The target was a DUF4926 domain-containing protein from Wilnyevirus: MSDRSRVDTVDAFAVEPQDYVRFTDGTGVHEGAVLAVEDRGDTVTLVLSDDLEGDTIAYELEALAQVDILGFVSELEEVA

The starting nanobody, numbered sequentially along its chain, was: QVQLQESGGGLVQAGGSLRLSCAASGSISDLKSIDWDRQAPGKQRELVATISSDGSIEYADSVKGRFTISRDNAKNTVYLQMNSLKPEDTAVYYCNAIAPYKDGFLIHYWGQGTQVTVSS

Predicted starting complex, target first:
């Protein structure tokens, strides 16, 4: 995140929380803000934001799967 | 899904004009702001122009009076009209968009960049 300033493609294990990502798996193309990353060794679980009130979607990827970083999300000040 | 695509770069002689476009697609319908940045070889990236959702526009001193930023909300596109171009305007130009994301968050999208080369 501290070095990201433009679109990039990284291995799934290099994805960080707050990244806005896009990737393809066997079910289609997925896109969203990363809430959490769970490193499981050969695989990584990316928890993406799905809605405003607590539902999230977890995607399990091979650790070396290619993930596009399209930007990032940040909090609005005084809107917490 | 959201993408930013820059276009309009190229080679032009000093004194000429170019118009850059930054087209947002997907679900961006309420852009908060768009920045144009540029980076010349061996130099740090610098802000060129910003247009905010409230209509505020800012320019770097080096481009005031020569560059004009505008937006077409129907096409989700922001333009940078560059007139009276100088060799020192040579750089890769990037658009970056900021838009609402979910409650309490903003999303920051990055463009891929378009090369502008001004020859003397």
């Amino acid at each position: 995140m501290s070095d990201r300033s433009r679109v990039d493609t990284v291995d799934a294990f290099a994805v960080e929380p707050q990244d806005y990502v896009r990737f393809t798996d066997g079910t289609g193309v997925h896109e969203g803000a990363v809430l959490a990353v769970e490193d499981r060794g050969d695989t990584v679980t990316l928890v993406l934001s799905d809605d405003l009130e607590g539902d999230t979607i977890a995607y399990e990827l091979e650790a070396l799967a290619q993930v596009d970083i399209l930007g990032f999300v940040s909090e609005l000040e005084e809107v917490a | 899904q959201v993408q930013l695509q820059e276009s309009g770069g190229g080679l032009v002689q000093a004194g000429g004009s170019l118009r850059l476009s930054c087209a947002a697609s997907g679900s961006i319908s309420d852009l908060k702001s768009i920045d144009w940045d540029r980076q010349a070889p061996g130099k740090q990236r610098e802000l060129v122009a910003t247009i905010s959702s409230d209509g505020s526009i800012e320019y770097a001193d080096s481009v005031k009076g020569r560059f004009t930023i505008s937006r077409d909300n129907a096409k989700n596109t922001v333009y940078l009209q560059m007139n009276s171009l100088k060799p020192e305007d040579t750089a890769v130009y990037y658009c970056n968009a900021i838009a609402p994301y979910k409650d309490g968050f903003l999303i920051h999208y990055w463009g891929q960049g378009t090369q502008v080369t001004v020859s003397s």

All structures and outcomes were computed rather than measured, with each mutation's effect inferred from how a model scored the predicted interface.

The first candidate carried I107L, in CDR3, and predicted binding was stronger. Isoleucine had rested against the target's Y20 and V73, whereas leucine kept only Y20. Nearby, the binder's V2 backbone and Y109 gained hydrogen bonds to target R22. Moving the side-chain branch away from the backbone may have let these neighbors settle better. This candidate became the running best.

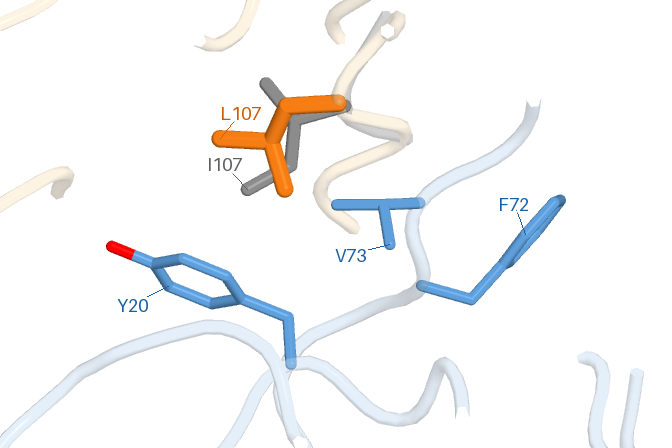
I107L beside target Y20, F72 and V73, with the old side chain gray, the new one orange and target residues blue. These views use one predicted model apiece and draw its polar contacts as dashes; a bond that most other predictions lack is treated as absent in the text.

Pairing L107Y with Y109F was predicted to be strongly deleterious. Both original CDR3 residues had touched the target's Y20, and Y109 had also contacted L70 and hydrogen-bonded to R22. The model could not place this candidate reliably, so added bulk at 107 and the missing hydroxyl at 109 both remained suspects.

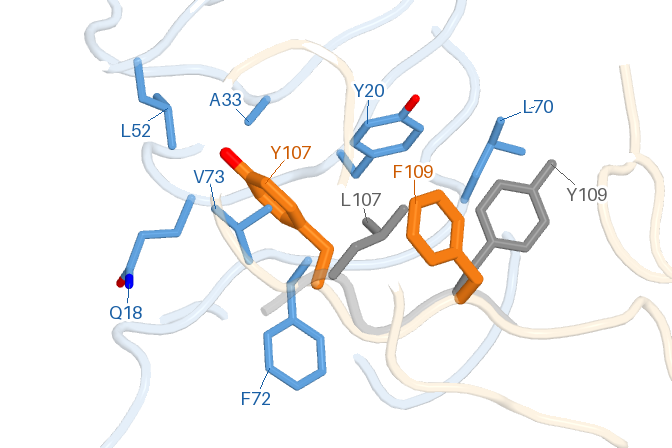
L107Y and Y109F overlaid on the earlier pose, near target Y20, L70 and V73.

K102G and H108E, both in CDR3, were together predicted to be neutral. Lysine had bonded to the backbone of target D50 and leaned on D51; glycine made a backbone hydrogen bond to D51 instead. Glutamate kept the backbone pairing with target F72 but lost histidine's packing there and its bond to S74. New contacts from binder Y101 to target D50 and from L107 to V73 may have compensated. The running best was unchanged.

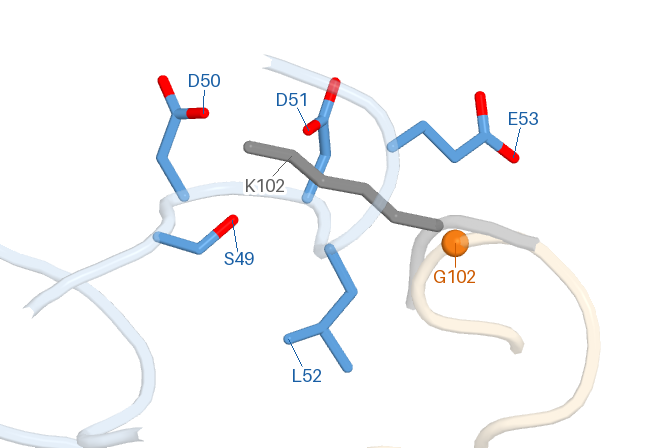
K102G beside target D50 and D51.

With F105H, L107Y and H108T, predicted affinity fell sharply. The replaced CDR3 residues had contacted the target's S74, E75, Y20 and F72, and no dependable pose emerged without them. L107Y had now appeared in both large losses, though never alone.

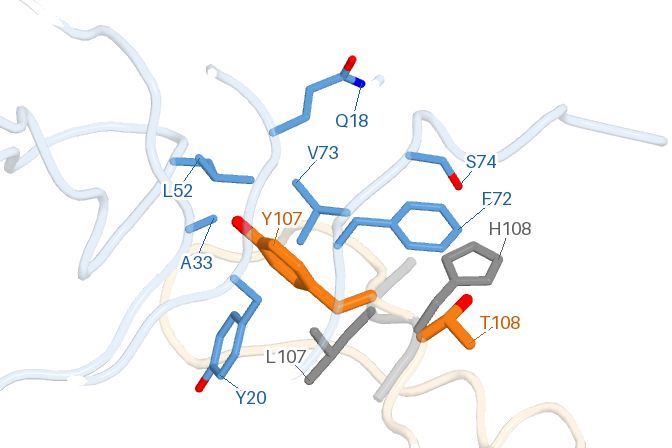
H108T and L107Y overlaid on the earlier pose, near target Y20, F72 and S74.

The candidate combining Y101R and L107T was far inferior by the score. Y101, in CDR3, had lain against the target's Y20, A33 and V73 and hydrogen-bonded to the backbone of A33 and S49. The mutations put a charge and a small polar group on this largely hydrophobic patch, a plausible mismatch, although the pose was too uncertain to confirm it.

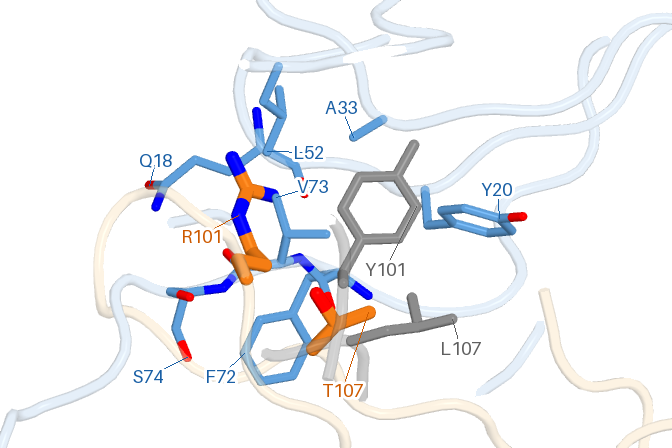
Y101R and L107T overlaid on the earlier pose, near target Y20, A33 and V73.

F105L alone was predicted to be harmless, with no real gain. Phenylalanine had covered the target's S74 and E75, and leucine still reached E75. Binder R45 gained packing on target R6, while K102 lost its packing on D51. An aromatic ring seemed dispensable at 105, but the mutation was not adopted here.

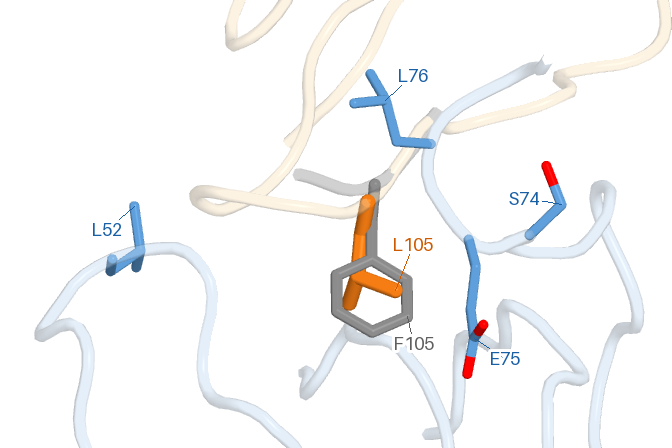
F105L beside target S74 and E75.

Y109R weakened predicted binding. Arginine formed a salt bridge with the target's E31 and bonded to the L70 backbone, but gave up tyrosine's contacts with Y20 and R22. The binder's V2, Q39 and R45 also lost hydrogen bonds to target R22, R6 and S5, respectively. The new charge pair apparently did not repay the lost packing and framework contacts.

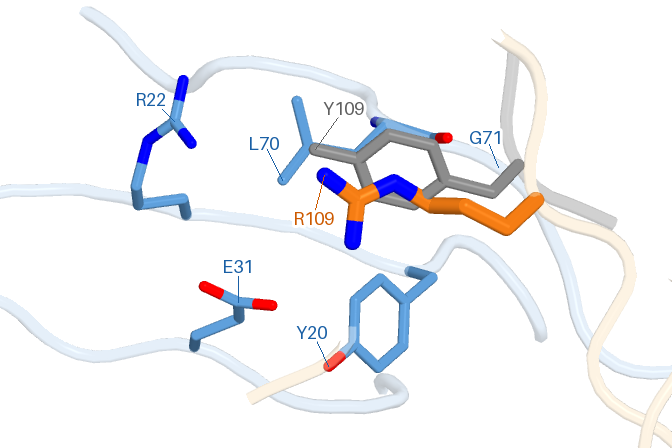
Y109R among target Y20, R22, E31 and L70.

K32R, Y101R and L107M together were predicted to be very harmful. K32, in CDR1, had made no lasting contact with the target, whereas Y101 and L107 had both rested on its Y20. Those CDR3 mutations were therefore the likelier causes, but without a trustworthy pose their effects could not be separated.

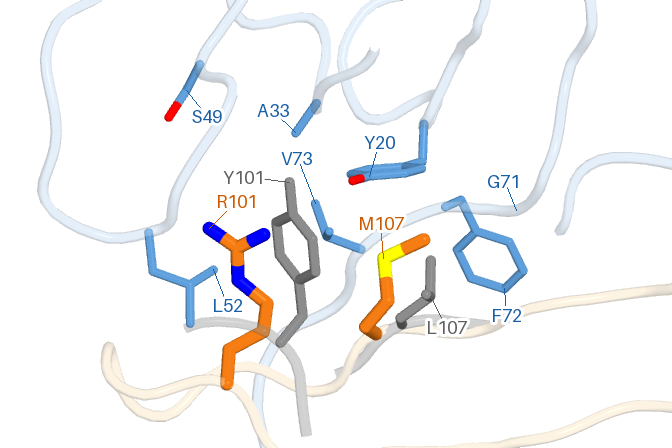
Y101R and L107M near target Y20, A33 and V73.

When L107T was tried by itself, predicted affinity dropped steeply. Leucine had packed against the target's Y20, and with the shorter, polar threonine the model found no convincing arrangement. This suggested a need for hydrophobic bulk at 107. It also meant that L107T could account for the earlier loss alongside Y101R, leaving that arginine's effect unresolved.

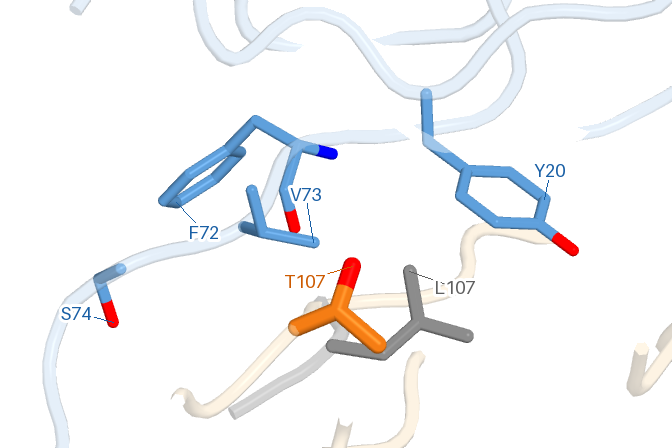
L107T overlaid on the earlier pose, beside target Y20, F72 and V73.

Predicted binding was much weaker with L106K, H108W and Y109F. The backbone bonds from CDR3 positions 106 and 108 to target S74 and F72 survived, and lysine still touched L76. However, tryptophan lost histidine's side-chain contacts, and phenylalanine left target Y20 and R22, only grazing L70 and G71. Hydrogen bonds from binder V2, Q39 and Y101 disappeared too. Backbone pairing alone was evidently insufficient.

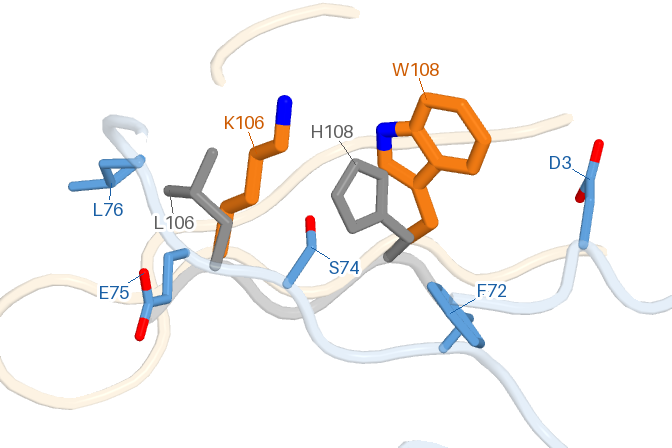
L106K and H108W along target F72, S74 and L76.

The single mutation Y109W was predicted to be deleterious. Tryptophan lost tyrosine's contacts with the target's Y20 and R22 and merely brushed L70 and G71, while binder Q39 again lost its bond to target R6. Like arginine and phenylalanine at this position, it failed to reach Y20, which suggested that fit mattered more than aromatic character.

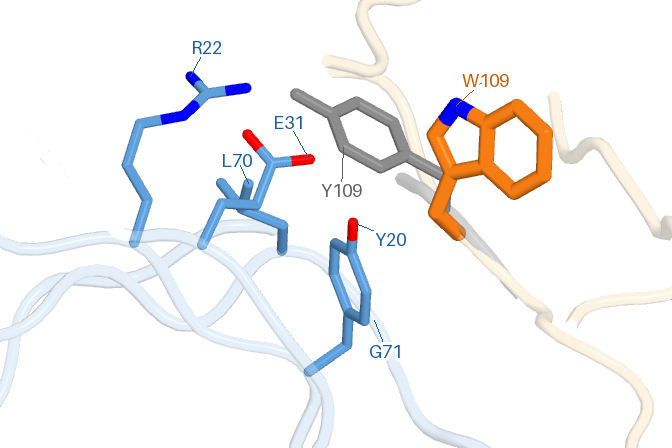
Y109W among target Y20, R22, L70 and G71.

A candidate with G104F, L106E and H108E proved inferior by the score. These CDR3 positions kept their backbone bonds to target L76, S74 and F72, but phenylalanine added no packing, E108 lacked histidine's side-chain contacts, and binder Y101 lost its bond to target S49. H108E had been tolerated alongside K102G, so suspicion fell more on the other mutations or on the accumulation of negative charge against an acidic target.

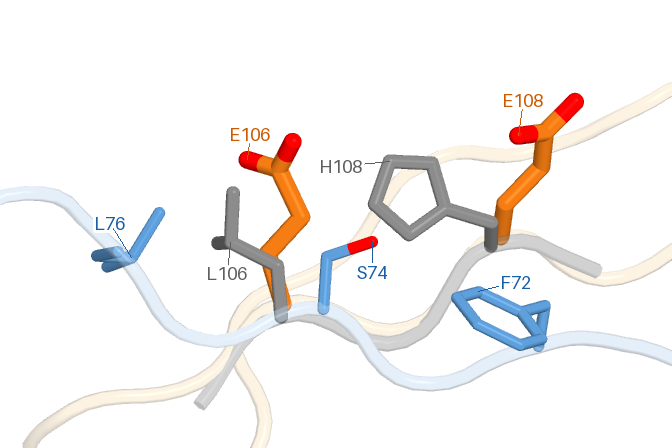
L106E and H108E along target F72, S74 and L76.

Y101H with L106P lowered predicted affinity drastically. Histidine offered less surface than tyrosine for the target's Y20, A33 and V73. Proline has no amide hydrogen and could have disrupted the backbone pairing that L106 had made with target S74. Neither explanation could be checked, because the modelled pose was unreliable.

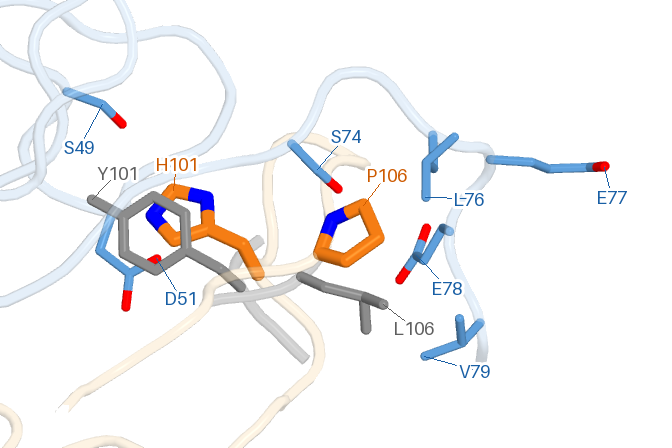
Y101H and L106P near target S49, D51, S74 and L76.

G104Y, L106T and the reversion L107I were jointly predicted to be harmful. Tyrosine scarcely met the target and lost glycine's backbone bond to L76, while threonine lost leucine's packing on that same residue. Isoleucine regained target V73, but the bonds from binder V2 to target R22 and from H108 to S74 vanished. A looser hold on L76 and the undoing of the first gain may both have contributed.

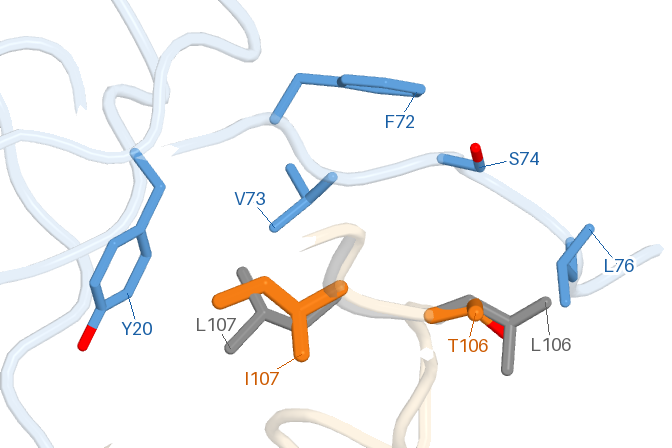
L106T and L107I near target Y20, V73, S74 and L76.

Combining Y101W and Y109I raised predicted affinity. Tryptophan gave up tyrosine's hydrogen bonds and its Y20 contact, but spread across the target's A33, S49, D50, D51 and V73. Isoleucine stayed on target Y20 without bonding to R22, so that bond was not essential in this setting. Binder D37 also gained a salt bridge with target R6, and K102 a hydrogen bond to S49. Broader coverage at 101 with a compact side chain at 109 may explain the gain, though neither was tested alone. Both mutations entered the running best.

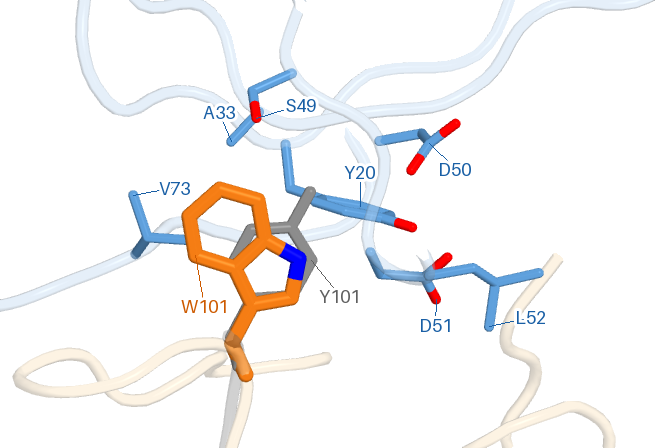
Y101W against target A33, S49, D50, D51 and V73.

Adding I98V, F105L and L106Y to that design was predicted to be beneficial. At the base of CDR3, I98 had made no consistent contact, whereas valine met the target's E77 and V79. L105 touched target S74 as well as E75, and Y106 kept the S74 backbone bond while extending its packing from L76 to E75 and E77. Binder S53, in CDR2, bonded to target E77, and H108 took over from G104 in bonding to the L76 backbone. The gain plausibly came from engaging more of the target's C-terminal tail, but no single mutation could be credited. All three were kept.

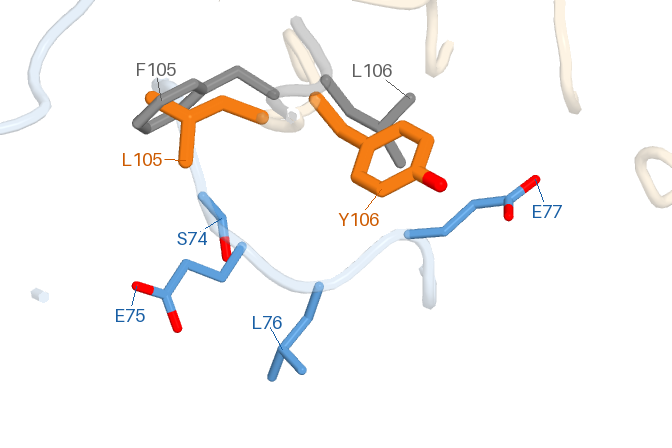
L106Y and F105L along target S74, E75, L76 and E77.

The overall best design thus carried I98V, Y101W, F105L, L106Y, I107L and Y109I. Its interface was modelled confidently, and its predicted binding was far stronger than that of the starting nanobody.

Its sequence was: QVQLQESGGGLVQAGGSLRLSCAASGSISDLKSIDWDRQAPGKQRELVATISSDGSIEYADSVKGRFTISRDNAKNTVYLQMNSLKPEDTAVYYCNAVAPWKDGLYLHIWGQGTQVTVSS

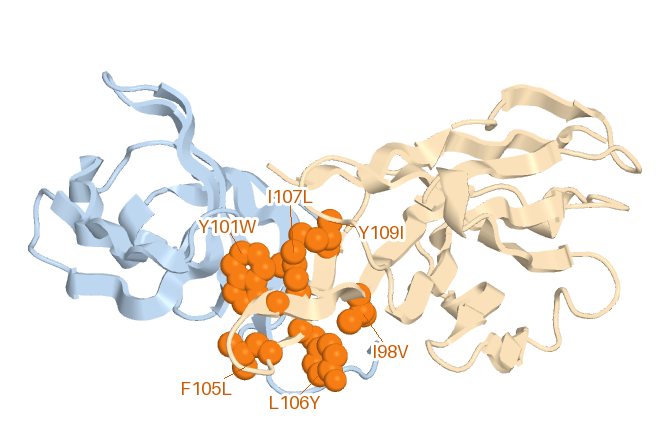
The final complex, with the target pale blue, the binder pale orange and the mutated side chains as orange spheres.

The predictions favored a binder that paired with the target's L70–S74 strand through the backbones of positions 106, 108 and 110, with side chains covering the surface on either side. Around target Y20, they favored leucine at 107, the only individually demonstrated gain, and a residue at 109 that stayed on that ring, as isoleucine and tyrosine did. Position 101 suited a large aromatic reaching target V73 and the region around D50. Toward target E75–V79, the preferred combination was V98, L105 and Y106, with H108 resting on F72. In the framework, W110 lay across target R4–V7 and L70–F72, while D37 and Q39 supplied polar partners for R6; these positions were never varied.

The predictions argued against threonine at 107 and arginine or tryptophan at 109. Less certainly, because they appeared only in combinations, they also disfavored tyrosine or methionine at 107, phenylalanine at 109, arginine or histidine at 101, aromatics at 104, and proline, threonine or charged residues at 106.